Tuning a minibinder against ribosomal protein uL10

The target is the large ribosomal subunit protein uL10 from Corynebacterium glutamicum, and the starting design is an 83-residue minibinder.

Target sequence: MANPRNEAALAELKARFAETDTVVLTEYRGLTVAQTTELRKALGFDVQYSVAKNTLVKIAANEAGIEGLDDLLTGPTAVAFIKGEAVDTAKVLKKFGEENKAFVVKGGYMDGNALTAEQVNAIAELDNRETTLAKLAGAMKGSLAKAAGLFNAPASQVARLAVALQDKKDA

Starting design: PSERELREAFVAALRELAEEDDDLRAFLEENEPRIEGLDDFEDVFDYLVEVLDKIGEEDVELAQELEDRVWDIYKKVMRQAAQ

Predicted complex (target, then binder):
Amino acid sequence: MANPRNEAALAELKARFAETDTVVLTEYRGLTVAQTTELRKALGFDVQYSVAKNTLVKIAANEAGIEGLDDLLTGPTAVAFIKGEAVDTAKVLKKFGEENKAFVVKGGYMDGNALTAEQVNAIAELDNRETTLAKLAGAMKGSLAKAAGLFNAPASQVARLAVALQDKKDA
Amino acid sequence: PSERELREAFVAALRELAEEDDDLRAFLEENEPRIEGLDDFEDVFDYLVEVLDKIGEEDVELAQELEDRVWDIYKKVMRQAAQ
Repeated sequence: MANPRNEAALAELKARFAETDTVVLTEYRGLTVAQTTELRKALGFDVQYSVAKNTLVKIAANEAGIEGLDDLLTGPTAVAFIKGEAVDTAKVLKKFGEENKAFVVKGGYMDGNALTAEQVNAIAELDNRETTLAKLAGAMKGSLAKAAGLFNAPASQVARLAVALQDKKDA
Repeated sequence: PSERELREAFVAALRELAEEDDDLRAFLEENEPRIEGLDDFEDVFDYLVEVLDKIGEEDVELAQELEDRVWDIYKKVMRQAAQ
């Protein structure tokens, strides 16, 4: 007989991946239940934070066409499904990890791009102006995930790259 | 809805979910006397989290999986109360 809990969990995960363009993968090993409940309250009811078996996450993500998560699906995994402003959720996750060293952000996925843990943490450092500029650049050249990668680079490196690309065109 | 009504909805929804979840059923059955002795929705929820913390000392994955199910029902009840 099929395991009804696994079938229900898989169906839920498939629906969440289909509805959501931004996810963050975390490891919860070492957290108490009270700490996890505290995190859920801080994330609010609009963020779904689901403990999930790695095999089910792999199946659901693959069916949604999401690539690049397989290496992150090791150890006990919970998934934050984020609708709306990723910056606010990323701030909560980062703050929680600073207060609870057992909690680890492993990485994520945003707008078609896999994210490293460093890139997820960089999203937490954004403000409304930086987010608006990144979205504008993403609409012209790519996605917010690519803009988040630029926030990890020194501004001089970005400027030098832009100048180099213009020089190649003139050659 | 009153605290008693929310409490009854919470416990009923947990029991319904436990029909398909042997770990949740065993958890609820083991703690039934204390659950039945608590009249308020938030007191039942807080008790379940406390027990799951103790379970997590021996089996963190089980405790966190059960908390995830308990939280989903808590959230469902809270959303219905807000209607």

Every structure and binding effect described here is computed, not measured.

The binder sits on the target mainly through its third and fourth helices. On helix 3, V49, L52 and D53 gather around target V33. On helix 4, Q64 meets target Y28, L31 and T36, while E67 and D68 form salt bridges with target R40. Further along, binder W71, K75 and M78 lie against target F45. Off to one side, binder D21 and D23 pair with target R5.

1. The first candidate is A63→W, at a helix 4 alanine that only grazes target V33. With this replacement, predicted affinity falls sharply. No reliable bound arrangement emerges, so there are no new contacts to read, but there is probably too little room for tryptophan.

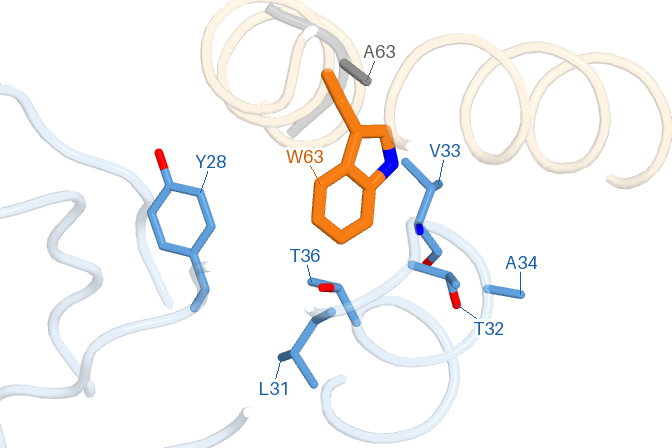
A63→W laid onto the earlier pose near target Y28, V33 and T36, with the old side chain gray, the new one orange and target residues blue. Dashes in these pictures mark polar contacts in a single prediction; only those that persist from model to model count as bonds in the text.

2. F45→G + D53→N alters helix 3, where the binder's F45 rests on target T37 and D53 hydrogen-bonds to the backbone of target V33 and A34. The predicted outcome is a large loss of affinity, and the binder cannot be placed with confidence. Glycine removes packing and tends to loosen helices, while asparagine may hold that backbone less well. Either could be responsible.

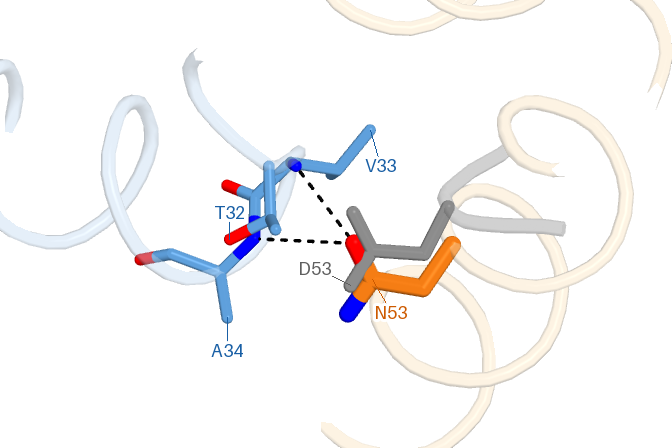
D53→N beside target T32, V33 and A34.

3. A63→T returns to the alanine at the edge of target V33. Relative to the incumbent, still the starting design, modelled binding is essentially unchanged. Threonine also just brushes V33, and contacts elsewhere are both gained and lost. The position seems to tolerate a small side chain without profiting from it.

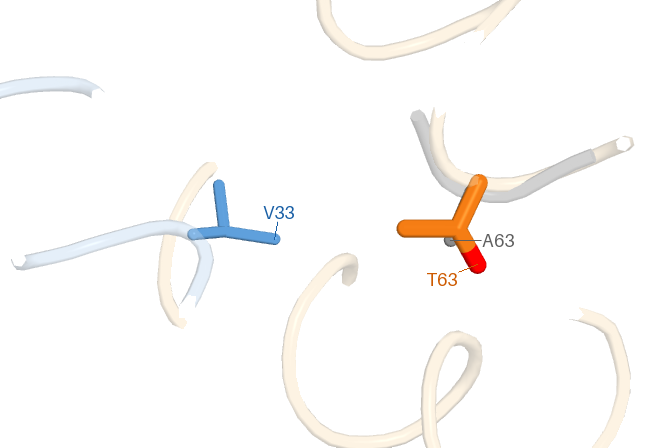
A63→T near target V33, with the old binder laid onto the new pose.

4. E67→M replaces a helix 4 glutamate that touches target V33, hydrogen-bonds to T37 and forms a salt bridge with R40. In summary, the prediction is a large improvement, and this becomes the incumbent. Methionine lies against target V33 and T37, while binder Q64 gains packing with target V33 and T36, and binder E65 with target V51. Burying a charge beside V33 probably cost more than its polar bonds repaid.

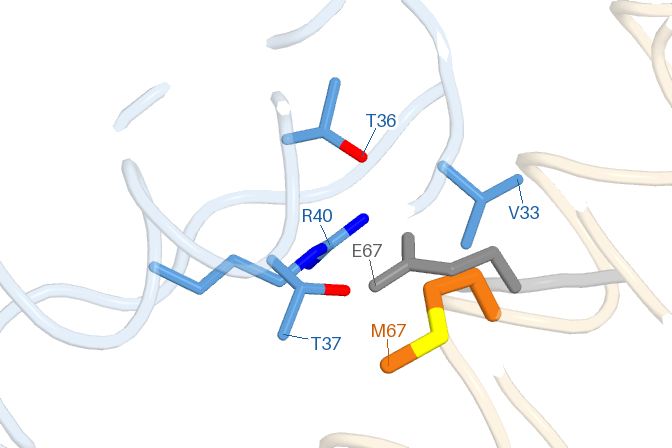
E67→M among target V33, T36, T37 and R40.

5. M67→V shortens the side chain now resting on target V33 and T37. Basically, this moves predicted binding almost nowhere, and methionine stays. Valine reaches only V33, which suggests that being nonpolar matters more here than length.

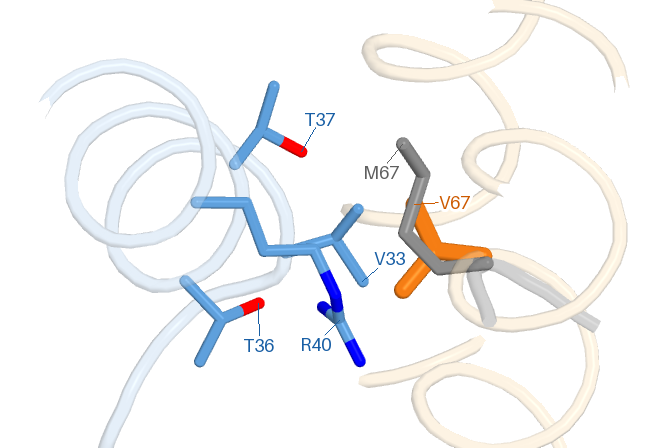
M67→V among target V33, T36, T37 and R40.

6. D53→V + W71→M replaces the aspartate bonded to the backbone of target V33 and A34, and the helix 4 tryptophan spanning target R40, K41 and F45. With this pair, computed affinity drops steeply, and no trustworthy pose is found. Valine's side chain cannot make those hydrogen bonds and methionine lacks a broad ring, so both may contribute.

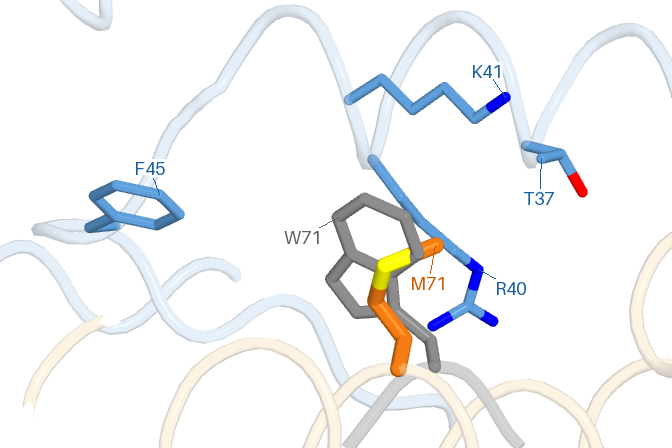
W71→M beside target T37, R40, K41 and F45.

7. K75→E reverses the charge of a helix 4 lysine that leans on target F45 and hydrogen-bonds to Q48. The predicted outcome is no real change in affinity, so the incumbent stands. Glutamate still touches target F45 but loses the Q48 bond, implying that neither that bond nor the positive charge is essential.

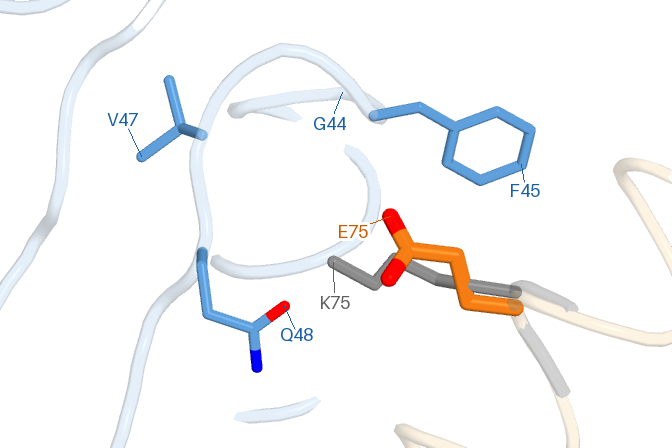
K75→E near target F45 and Q48.

8. D53→H + W71→D changes the aspartate at the backbone of target V33 and A34, along with the ring covering target R40, K41 and F45. Against the incumbent, modelled binding deteriorates badly. Histidine trades the backbone bonds for one to target T37, and D71 pairs with target R40 but leaves K41 and F45. Binder F45 and V49 also lose their packing. The new polar contacts apparently cannot make up for what is lost.

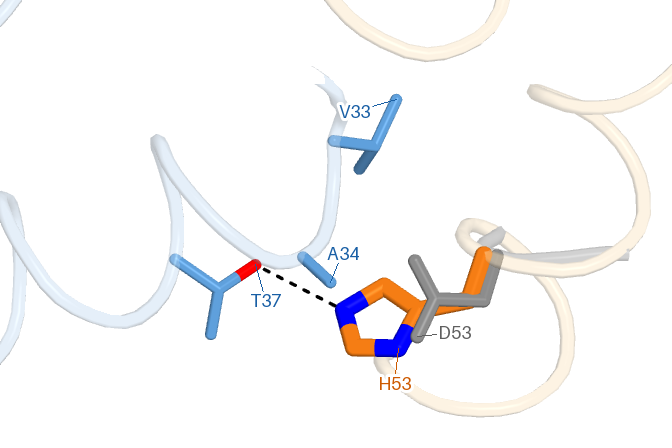
D53→H near target V33, A34 and T37, with the old binder laid onto the new pose.

9. E65→Q + Y74→E involves two helix 4 residues: E65 touches target V51 and forms a salt bridge with K53, while Y74 only skims target K41. The computed result, in short, is a major setback. Q65 holds no lasting contact, and E74 hardly reaches target F45. Losing the grip at position 65 may matter, or the tyrosine may support the binder's own fold.

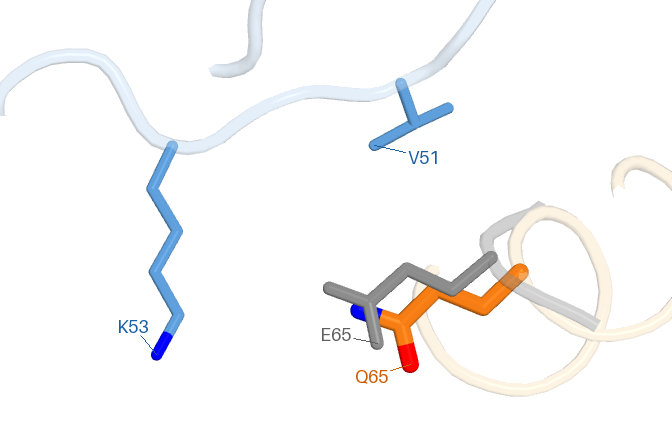
E65→Q beside target V51 and K53.

10. W71→Y puts a smaller aromatic ring where tryptophan covers target R40, K41 and F45. Basically, expected binding stays put, and tryptophan is retained. Tyrosine keeps R40 and K41 but not F45, and binder Y74 now settles on target K41. Either ring appears adequate.

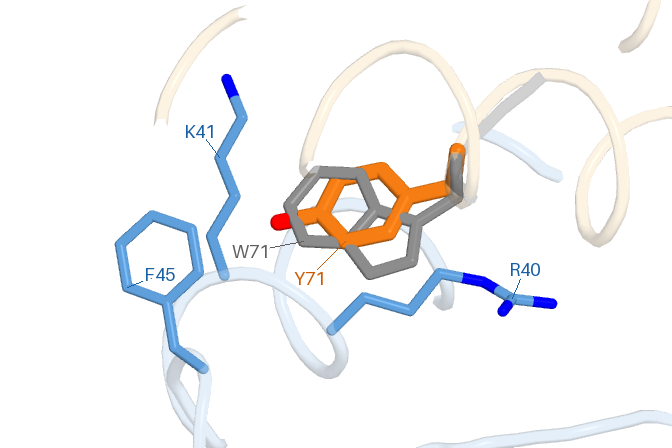
W71→Y against target R40, K41 and F45.

11. D53→Q + D72→H replaces two aspartates, one bonded to the backbone of target V33 and A34, the other on helix 4, bonded to target Q48 and near the like charge of E12. With these replacements, predicted affinity falls a long way. Glutamine keeps the backbone bonds, but binder V49 and Q64 slip off target V33, and histidine finds no stable partner. The longer glutamine may push helix 3 away, though the lost Q48 bond could also count.

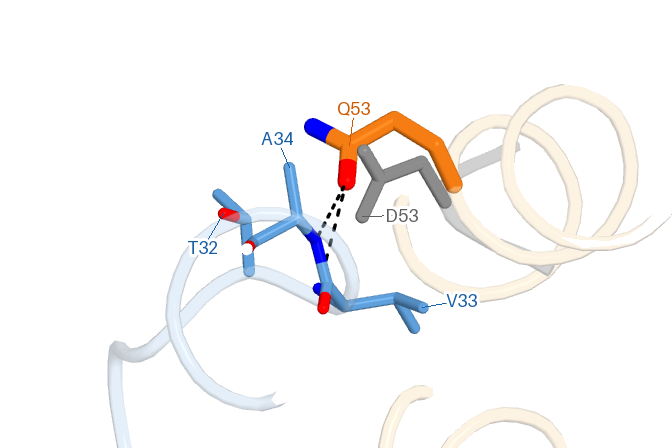
D53→Q beside target T32, V33 and A34.

12. D68→P changes a helix 4 aspartate that pairs with target R40, touches S50 and hydrogen-bonds to the backbone of V51. The predicted outcome is a heavy loss of affinity. Proline merely rests against R40, and binder E65 loses its packing on target V51. Besides removing the polar bonds, proline probably distorts the helix.

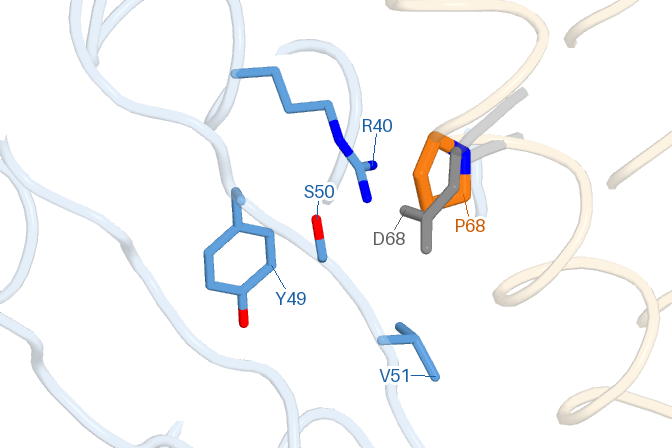
D68→P near target R40, S50 and V51.

13. E65→M + D68→T replaces the glutamate that meets target V51 and K53, and the aspartate linking target R40, S50 and V51. Relative to the incumbent, modelled binding improves, and both replacements are carried forward. Methionine lies along V51 and K53, while threonine hydrogen-bonds to R40 and preserves the S50 and V51 contacts. Holding the same partners with less buried charge may be the benefit, but neither replacement can be credited alone.

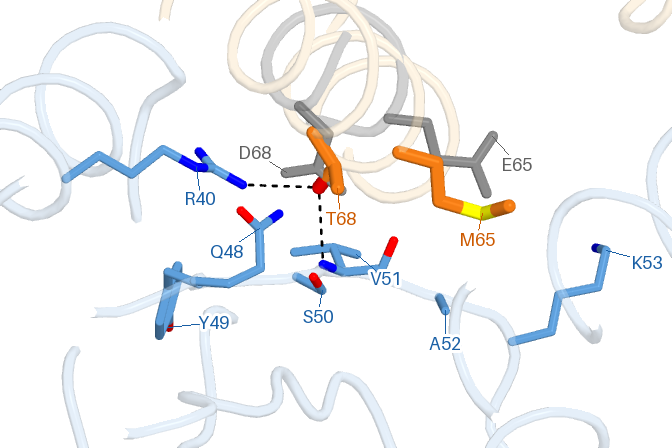
E65→M + D68→T beside target R40, S50, V51 and K53.

14. K75→Q + R79→I removes two positive charges late in helix 4. Both residues touch target F45, with R79 bonded to its backbone, and K75 also bonds to target Q48 near the like charge of R16. In summary, the change is predicted to be neutral, and it is not kept. Glutamine bonds to Q48 and the F45 backbone, and both new side chains touch F45, so packing seems to matter more here than charge.

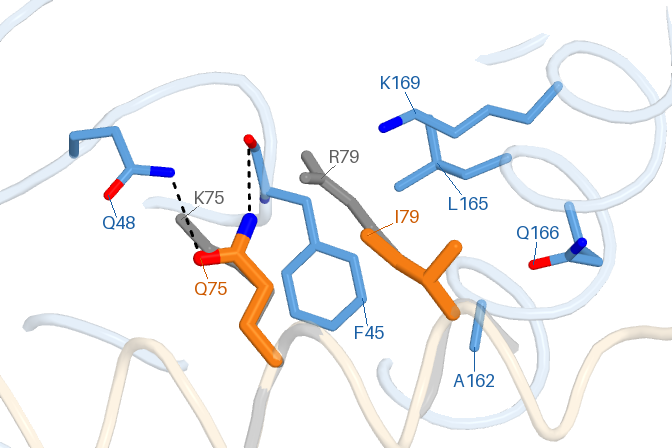
K75→Q + R79→I near target F45 and Q48, with the old binder laid onto the new pose.

15. R69→L + K75→F replaces a helix 4 arginine paired with target E12, and the lysine at target F45 and Q48. Basically, this pushes predicted binding far downward. Leucine makes no consistent contact, and phenylalanine sits on target G44 and F45 without the Q48 bond. Binder F45 and V49 lose their packing too. The binder may shift as its polar links go, though the contacts do not show which replacement is responsible.

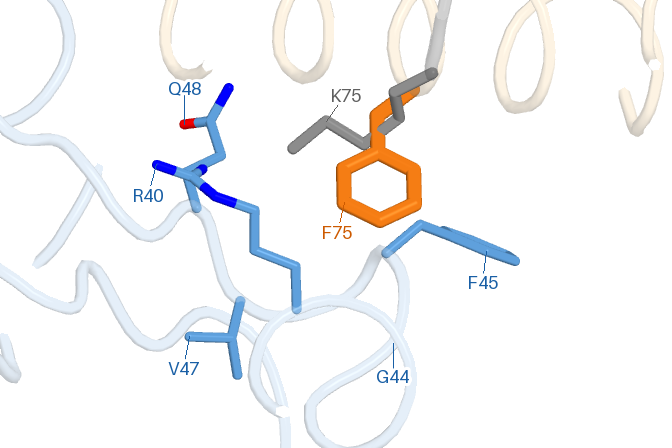
K75→F near target G44, F45 and Q48.

The best design overall is candidate 13, carrying E65→M + E67→M + D68→T. It is predicted to bind far better than the starting design, with a confidently modelled interface.

Final design: PSERELREAFVAALRELAEEDDDLRAFLEENEPRIEGLDDFEDVFDYLVEVLDKIGEEDVELAQMLMTRVWDIYKKVMRQAAQ

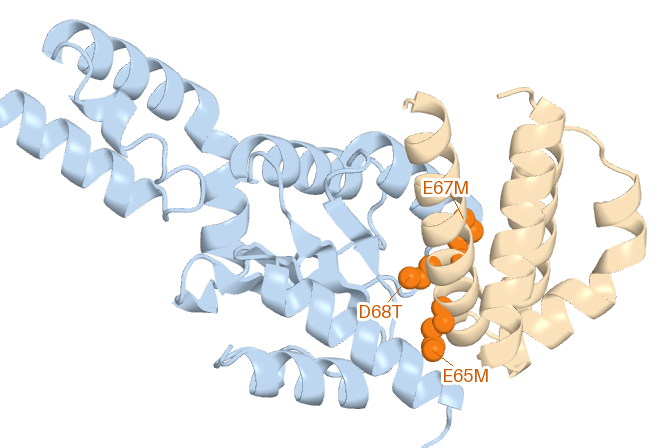
The final complex, with the target pale blue, the binder pale orange and side chains that differ from the start as orange spheres.

The predictions favor a nonpolar surround for target V33, supplied by binder V49, L52 and methionine or valine at 67. Nearby, they favor keeping binder D53 and Q64, which hydrogen-bond to the target backbone. Every candidate that replaces D53 fares much worse, although each carries a second replacement. Along target S50 to K53, the preferred pair is methionine at 65 with a small hydrogen-bonding threonine at 68. An aromatic ring at 71 suits target R40 and K41, while positions 75 and 79 tolerate changes of charge with their packing on target F45 intact.

The predictions argue against great bulk at binder position 63, glutamate at 67 and proline at 68. Less certainly, since the evidence comes from paired replacements, they also discourage giving up the links from binder R69 and D72 to target E12 and Q48, or anything that lifts helix 3 off target V33 and A34.